An arginine stood out from a helix on the target, with leucine, tryptophan and methionine side chains nearby, so the site offered both charge and hydrophobic surface. That target was a protein from Alkalispirochaeta containing a tyrosine-specific protein phosphatase domain, and the binder was a nanobody. All the structures and binding effects described here were predicted by computation, and none was measured.

The target sequence: MRNWNNKLFMDAMPGRYSPLDRWIAEIAENQIDIVVCLASDGEIRKKSPAYAALREKKQILTDQMRLPVGDRGVVLKELPIQDFAAPAADETDQFWLLATELARRIDEGFRVFIHCAAGIGRTGLLAVAVLMMTGMGRKEALEEISRAGSGPETSEQKSLLEAGSTL

The starting nanobody: QVQLQESGGGLVQAGGSLRLSCAASGSTSIAFYYDWDRQAPGKQRELVATIFKRGGALYADSVKGRFTISRDNAKNTVYLQMNSLKPEDTAVYYCNALIRTDDGRPSYYWGQGTQVTVSS

A model of the two together, with the target as the first chain:
């Protein structure tokens, strides 16, 4: 897993380019508390059948969706974004609320893993937004996530981040 | 030392209204943003609303259209106007803020909470 400051982790879809069991081990090794999925169910079934099968075992505990990985399970957050796109116009508020919640969880000491399909564009988009919600400026957040190997790839993704800096 | 203090909670009938306040003390800096969270018994804390320095506001779907967040920067205070209250809105409501003090980087601060109880 690539990461920022050992708090915000980024990679491709679990089980896509390496065995799913390796990702499960990395979740435990990095003490990940929250997994954020930006890929649709259709993408997951197509690109990682092993991960799709694991997700069938998700369960609600204390009003939180959890995956049964590690000793305590991980909280699963979902916000599907179309590949090479920004969130739909009616999901923009949910996107920034998610980024704000994740920033606070990181400040509280929780560790967060974000993935899409490749772990670059959509993953980088949310990762930059999370750093912005810690009070970091947009340009600095872009540079930090770029060092971790991720970042927005489209003009729409970049424009969303510009709009967030004026909030 | 920055402190956040919530007030305005209480018991209200379903369909009623309450206005929560949260005053920030110990800093003259304007908060980057304020959040309101809530936590019902046996449930996880959830983000209810956020208001940014320039007045942009975000709401959880469960409260959109019923709750209004606002802020008064001169008083370092955030408000939550809660209308059309439902029993499922029963929770302890927490105020949070991201504030930069004169001597430091931005940091989160949170209050101790105020109880809101909505009877059916």
């Amino acid at each position: 897993m690539r990461n920022w400051n050992n708090k915000l982790f980024m990679d491709a879809m679990p089980g896509r380019y390496s065995p799913l069991d390796r990702w499960i081990a990395e979740i435990a090794e990095n003490q990940i508390d929250i997994v954020v999925c930006l890929a649709s169910d259709g993408e997951i079934r197509k690109k990682s059948p092993a991960y799709a099968a694991l997700r069938e075992k998700k369960q609600i505990l204390t009003d939180q969706m959890r995956l049964p990985v590690g000793d305590r399970g991980v909280v699963l957050k979902e916000l599907p974004i179309q590949d090479f796109a920004a969130p739909a116009a009616d999901e923009t508020d949910q996107f920034w609320l998610l980024a704000t919640e994740l920033a606070r969880r990181i400040d509280e000491g929780f560790r967060v893993f974000i993935h899409c399909a490749a772990g670059i564009g959509r993953t980088g988009l949310l990762a930059v937004a999370v750093l912005m919600m810690t009070g970091m400026g947009r340009k600095e957040a872009l540079e930090e996530i770029s060092r971790a190997g991720s970042g927005p790839e489209t003009s729409e993704q970049k424009s969303l981040l510009e709009a967030g800096s004026t909030l | 030392q920055v402190q956040l203090q919530e007030s305005g909670g209480g018991l209200v009938q379903a369909g009623g209204s309450l206005r929560l306040s949260c005053a920030a003390s110990g800093s003259t800096s304007i908060a980057f943003y304020y959040d309101w969270d809530r936590q019902a018994p046996g449930k996880q804390r959830e983000l209810v609303a956020t208001i940014f320095k320039r007045g942009g506001a975000l709401y959880a779907d469960s409260v959109k259209g019923r709750f209004t967040i606002s802020r008064d920067n001169a008083k370092n205070t955030v408000y939550l106007q809660m209308n059309s209250l439902k029993p499922e809105d029963t929770a302890v409501y927490y105020c949070n803020a991201l504030i930069r003090t004169d001597d430091g980087r931005p940091s989160y601060y949170w209050g101790q909470g105020t109880q809101v109880t909505v009877s059916s």

Residues were numbered sequentially along each chain, with no antibody numbering scheme. The arginine was the target's R104, which formed a salt bridge with the nanobody's D37. Every change was made in the nanobody, and each mutant was compared with the parent sequence, meaning the best design up to that point.

## Mutant 1: L58F

We began in CDR2, where L58 rested against D93, W96 and L97 on a target helix. Replacing it with phenylalanine was predicted to weaken binding. The mutant could not be placed on the target with confidence, so its contacts were unknown. A rigid ring may have been too bulky for the space the leucine occupied.

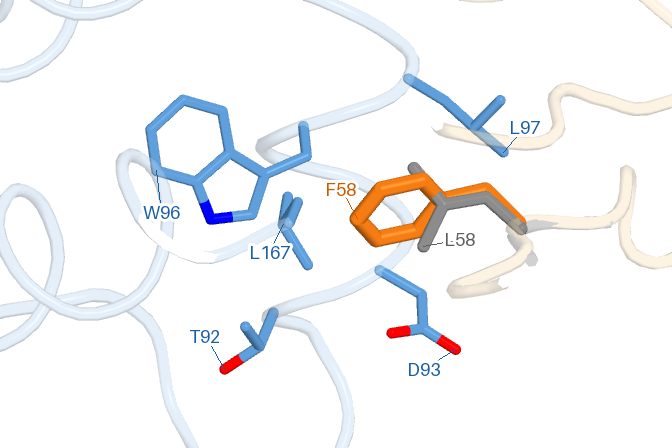
L58F overlaid on the parent's pose near target D93, W96 and L97, with the old side chain in gray, the new one in orange and target residues in blue. These views use one predicted model apiece and draw its polar contacts as dashes; the text counts only contacts that most of the models share.

## Mutant 2: Y33F

In CDR1, Y33 lay against the target's T100 and M133 and made a hydrogen bond to the M133 backbone. Phenylalanine here came out behind in the prediction, and no reliable binding mode emerged. Since the change removed only the hydroxyl, the likely cost was that hydrogen bond.

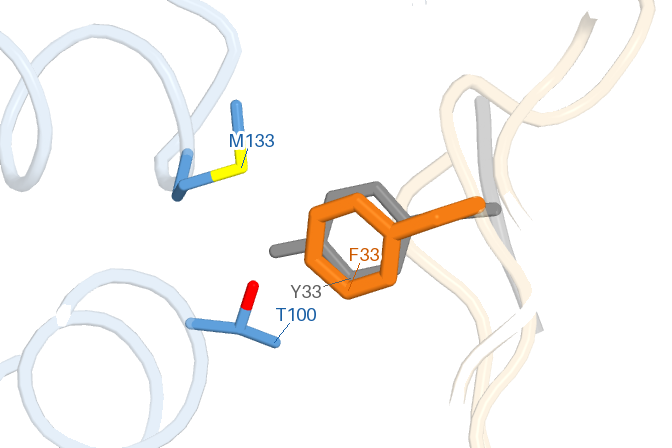
Y33F beside the target's T100 and M133.

## Mutant 3: L98G

L98, in CDR3, leaned on the target's T134. Cutting it back to glycine was predicted to destabilize the complex, and the nanobody's placement became uncertain. Glycine has no side chain to cover T134, and it may also have loosened the base of the loop.

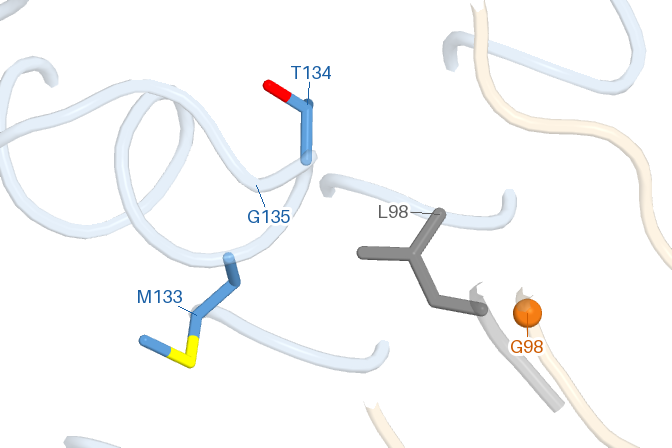
L98G with target residues M133, T134 and G135.

## Mutant 4: L98I

Next, the same leucine against target T134 became its isomer, isoleucine. The prediction put this mutant behind the parent sequence, again without a trustworthy pose. Isoleucine is just as large and about as hydrophobic, but it branches closer to the backbone, which suggested that shape mattered here.

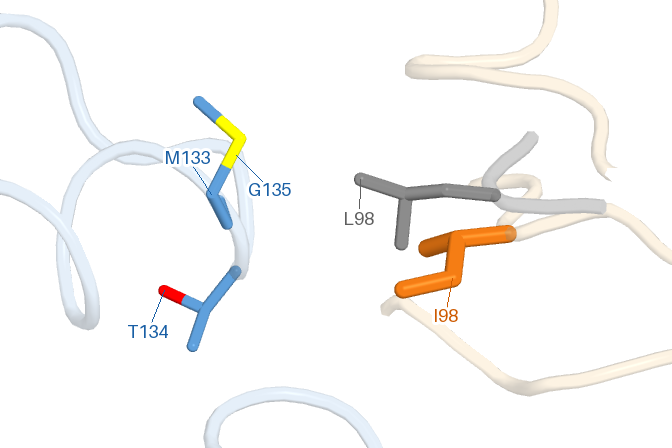
L98I near the target's M133, T134 and G135.

## Mutant 5: Y33I

Back in CDR1, isoleucine replaced the tyrosine that contacted target T100 and bonded to the M133 backbone. Binding was predicted to weaken, and the model settled on no convincing arrangement. Like phenylalanine, isoleucine has no side-chain hydrogen-bond donor, and it is shorter as well.

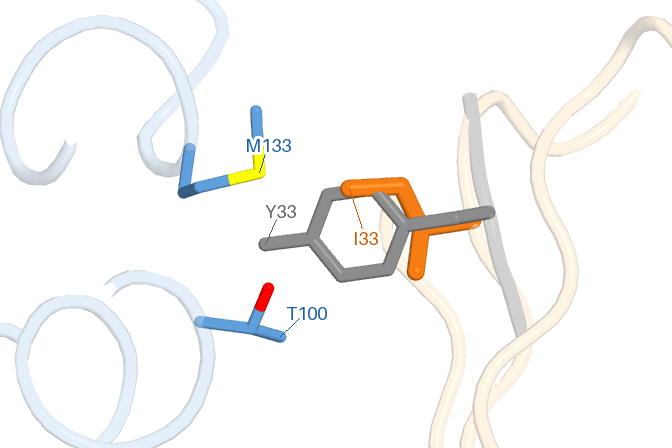
Y33I superimposed on the parent's pose, with target T100 and M133.

## Mutant 6: F52L

F52, in CDR2, nestled against the target's M133 and L167. With leucine in its place, the prediction was for a less stable complex. There was no dependable pose to inspect, but a shorter, branched side chain may have fitted those two hydrophobic residues less well than the flat ring did.

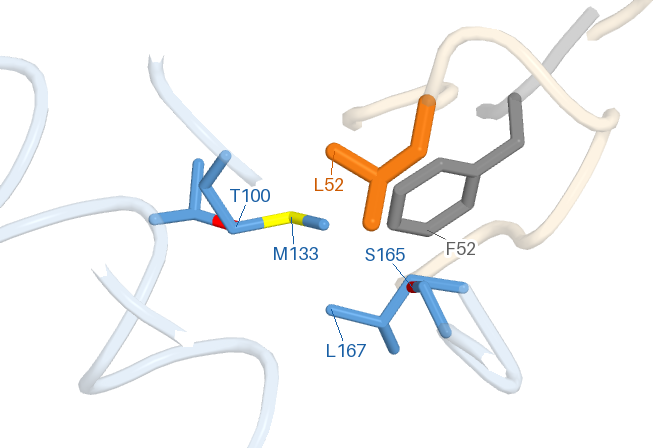
F52L among target residues T100, M133, S165 and L167.

## Mutant 7: L58E

This change put a glutamate where L58 had touched the target's D93, W96 and L97. It came out behind in the prediction, with its position on the target unresolved. A carboxylate would probably have been repelled by D93 and poorly hydrated against the tryptophan and leucine.

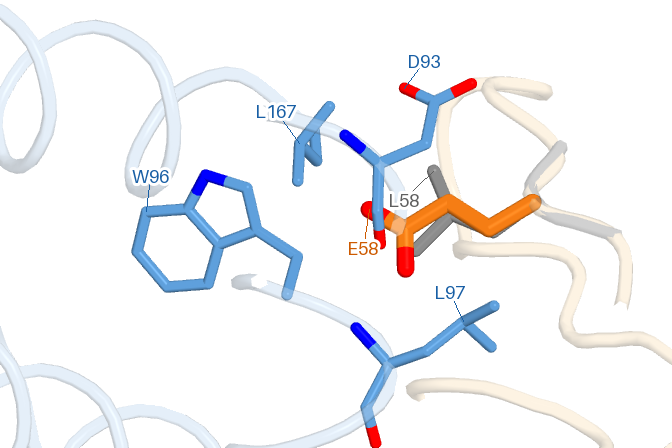
L58E laid onto the parent's pose beside target D93, W96, L97 and L167.

## Mutant 8: L58V

Valine offered a smaller hydrophobic side chain at the leucine's spot on target D93, W96 and L97. It was predicted to weaken binding and gave no credible pose. Valine may have been too short to reach the helix. With larger, smaller and charged replacements all behind, leucine appeared well matched, and the starting design remained the parent sequence.

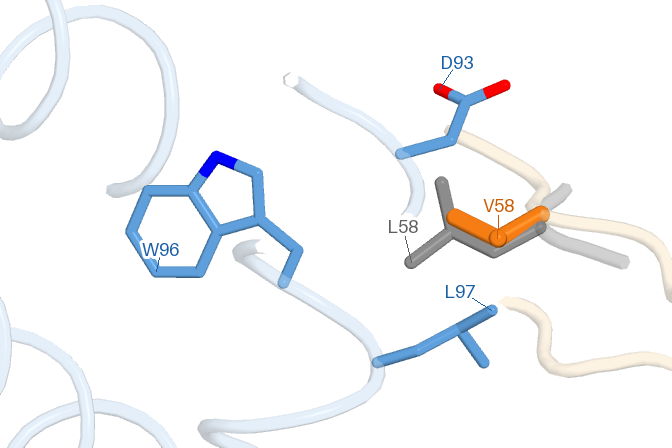
L58V facing the target's D93, W96 and L97.

## Mutant 9: P106F

P106, in CDR3, only grazed the target's T134 and G135. The change to phenylalanine was predicted to strengthen binding. The new ring settled onto G135, and elsewhere the nanobody's D35 gained a salt bridge with target R104. Glycine leaves its backbone exposed, so it plausibly gave the ring a flat place to rest. P106F was carried forward into the parent sequence.

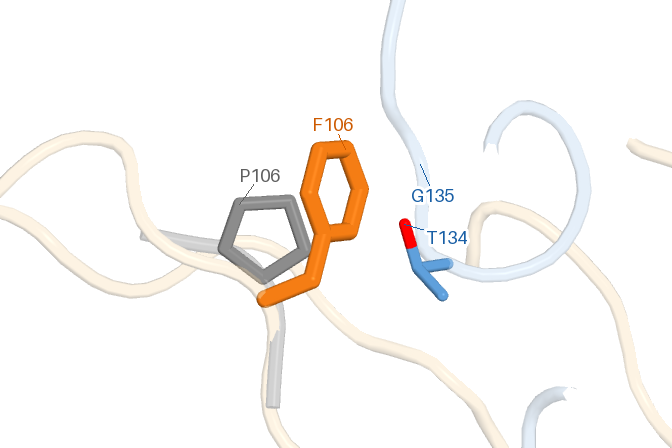
P106F next to the target's T134 and G135.

## Mutant 10: L58F

L58F was then made in the background containing F106, where the leucine still met target D93, W96 and L97. This time the predicted destabilization was large, and once more no pose was reliable. The gain in CDR3 had apparently done nothing to make a ring acceptable at this position.

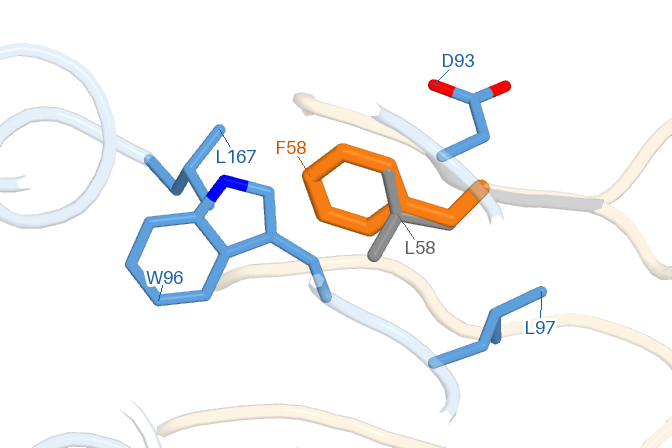
L58F overlaid on the parent's pose, with target D93, W96, L97 and L167.

## Mutant 11: L98Y

Tyrosine brought a larger side chain to the place where L98 contacted target T134. The mutant fell far behind in the prediction and could not be positioned with confidence. Crowding was a plausible cause. Taken with glycine and isoleucine, the result suggested a need for both the size and the shape of leucine.

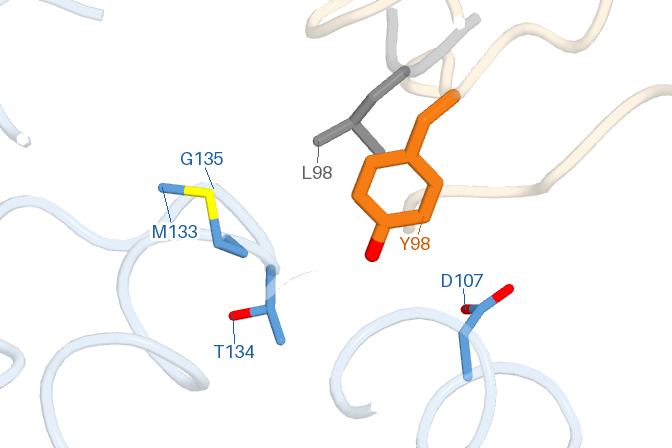
L98Y with the target's D107, M133, T134 and G135.

## Mutant 12: G56Y

G56, in CDR2, had no lasting contact with the target. Putting a tyrosine there was predicted to strengthen binding greatly. Y56 made a hydrogen bond to target D93 and lay against L167. Elsewhere, the nanobody's R45 gained a backbone hydrogen bond with target R105 and its L47 reached target E101, while its K64 lost a salt bridge to D93.

Tyrosine probably suited this gap because it served two different neighbors, with a hydroxyl for the acid and a ring for the leucine. G56Y joined P106F in the parent sequence.

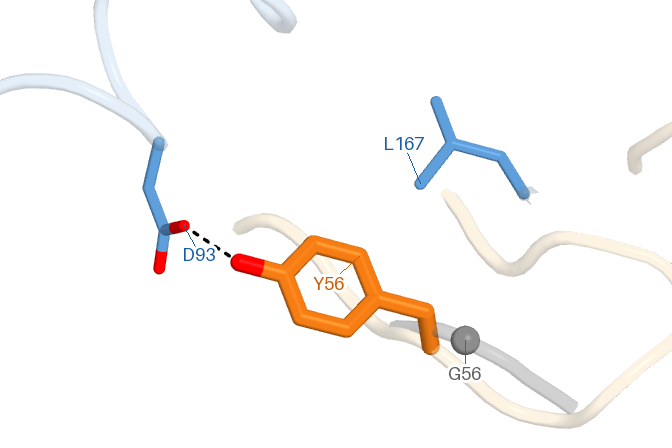
G56Y with target residues D93 and L167.

## Mutant 13: F52M

Methionine now replaced the phenylalanine that sat on the target's M133 and L167. Predicted binding was essentially unchanged, and M52 kept both contacts. A long, flexible side chain could apparently do the work of the ring, perhaps adapting where leucine had not, though leucine was tested in an earlier background. The parent sequence kept F52.

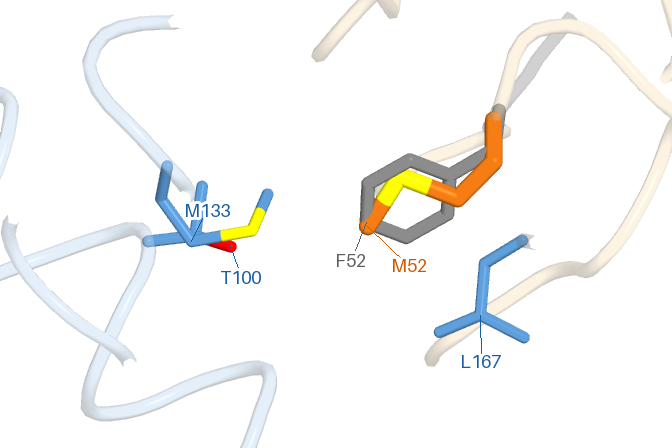
F52M near the target's T100, M133 and L167.

## Mutant 14: Y33R

Y33, with its packing on target T100 and M133 and its bond to the M133 backbone, was changed to arginine. This mutant came out ahead in the prediction. R33 kept the T100 contact and the hydrogen bond, though it no longer packed against M133. The nanobody's L47 traded target T100 for R104, while its R45 and Y108 lost hydrogen bonds with target R105 and M133, respectively.

Arginine shares with tyrosine a long reach and a donor at the tip, a combination that phenylalanine and isoleucine lack. That probably explained why it fitted, although the contacts did not show why it surpassed tyrosine. Y33R entered the parent sequence.

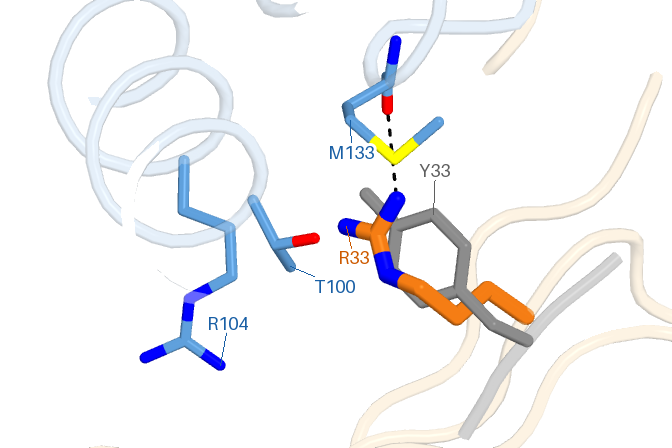
Y33R alongside target T100, R104 and M133.

## Mutant 15: F32S

The neighboring CDR1 residue, F32, rested on the target's G135. Shrinking it to serine left the predicted stability about the same. S32 made no persistent target contact, but the nanobody's D35 and L47 picked up packing on target R104 and T100, respectively, and its R45 regained the backbone bond with R105. Either the ring contributed little or these adjustments made up for it. The change was not kept.

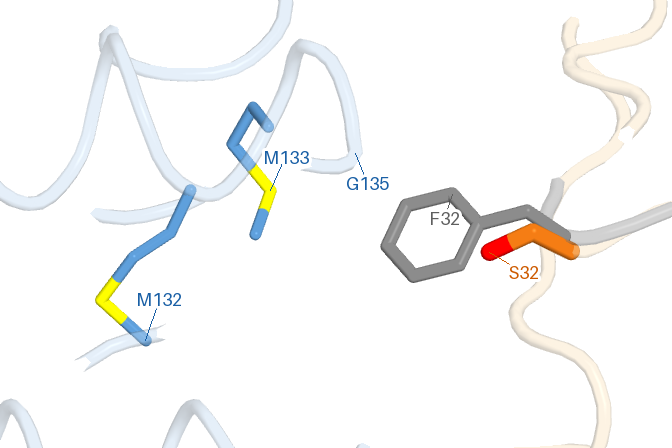
F32S with the target's M132, M133 and G135.

## Mutant 16: F32L

Leucine was also substituted for that ring on target G135, and the prediction came out roughly level with the parent sequence. L32 only brushed G135. The nanobody's R45 bond with target R105 returned, its Y56 packed against D93, and its W110 took over from L47 against R104. Position 32 seemed tolerant, and the phenylalanine stayed.

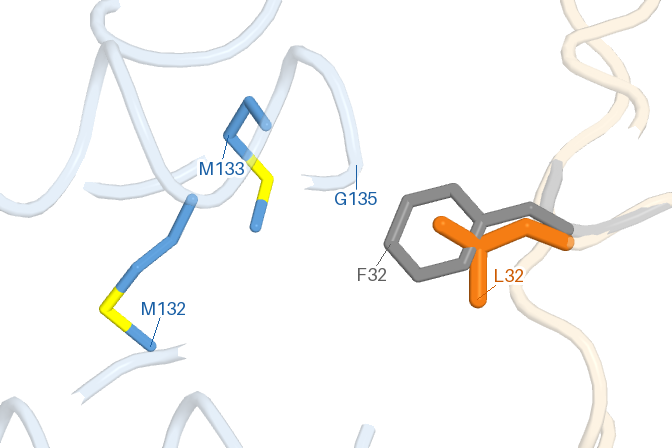
F32L beside target M132, M133 and G135.

## Mutant 17: F52I

Isoleucine took the place of F52 against the target's M133 and L167. A large loss of binding was predicted. I52 still touched both residues, but the nanobody's L47 lost target L97 and E101, and its Y108 lost R104. New contacts from the nanobody's F32, Q44 and Y56 to target M133, Q64 and W96, respectively, evidently did not compensate.

A short, branched side chain may have changed how the whole nanobody sat. That reading fitted leucine falling behind while unbranched methionine held level.

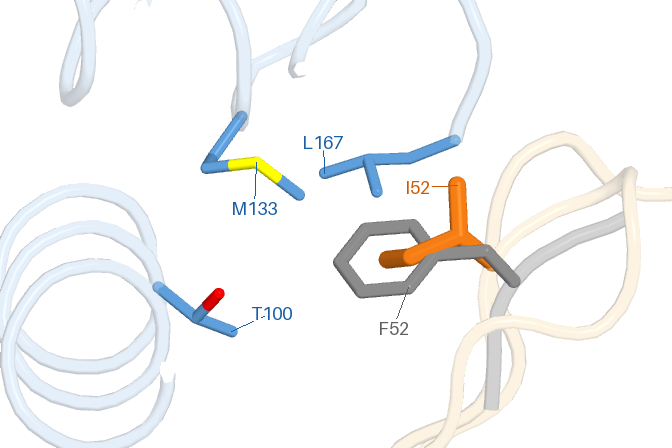
F52I with target residues T100, M133 and L167.

## Mutant 18: I30S

I30, in CDR1, made no consistent contact with the target. Changing it to serine had no appreciable effect on predicted binding. S30 likewise stayed clear of the target, which probably explained the indifference, and the parent sequence was retained.

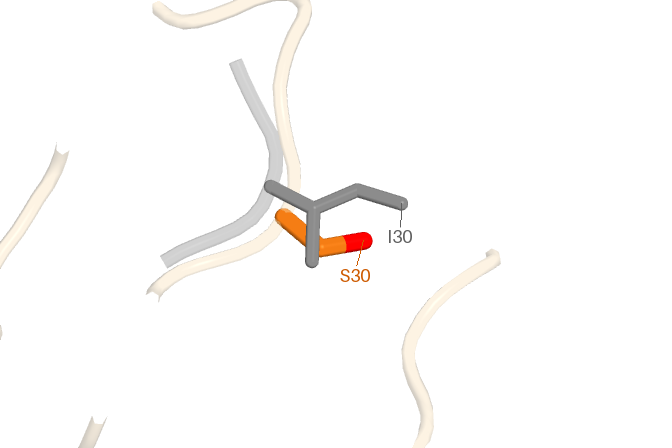
I30S, with no target residue near enough to be drawn.

## What the target wanted

The best design was mutant 14, carrying Y33R+G56Y+P106F. It came out far ahead of the starting nanobody in the prediction, with a confidently modelled interface.

Its sequence: QVQLQESGGGLVQAGGSLRLSCAASGSTSIAFRYDWDRQAPGKQRELVATIFKRGYALYADSVKGRFTISRDNAKNTVYLQMNSLKPEDTAVYYCNALIRTDDGRFSYYWGQGTQVTVSS

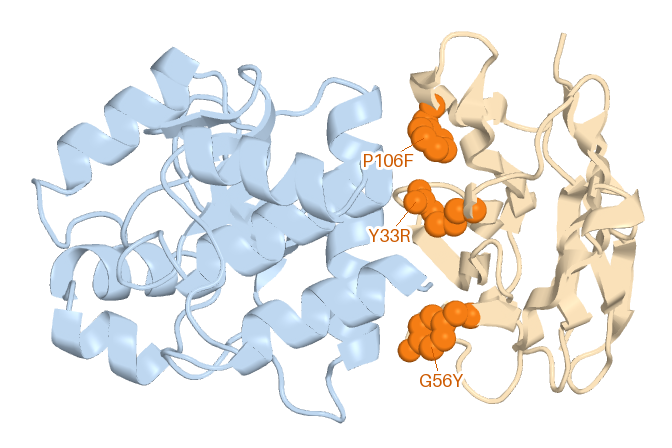
The whole final complex, with the target in pale blue, the nanobody in pale orange and the side chains that differ from the start as orange spheres.

The predictions favored closely fitted hydrophobic side chains: leucine at nanobody position 58 against target W96 and L97, leucine at 98 against T134, and phenylalanine or methionine at 52 against M133 and L167. At 33, they favored a long hydrogen-bond donor for the target's M133 backbone, with arginine ahead of tyrosine. They also rewarded aromatic rings where contact had been sparse, with tyrosine at 56 spanning target D93 and L167, and phenylalanine at 106 over G135.

The target's R104 was met by the nanobody's D35 and D37, with L47 and Y108 packed alongside, and the nanobody's K43 paired with target D63. Those positions were never varied, so their importance rested on the modelled contacts alone. Positions 30 and 32 tolerated the changes tried. The predictions argued against a purely hydrophobic residue at 33, short branched ones at 52, an acid at 58, and any of the tested departures from leucine's size and shape at 58 or 98.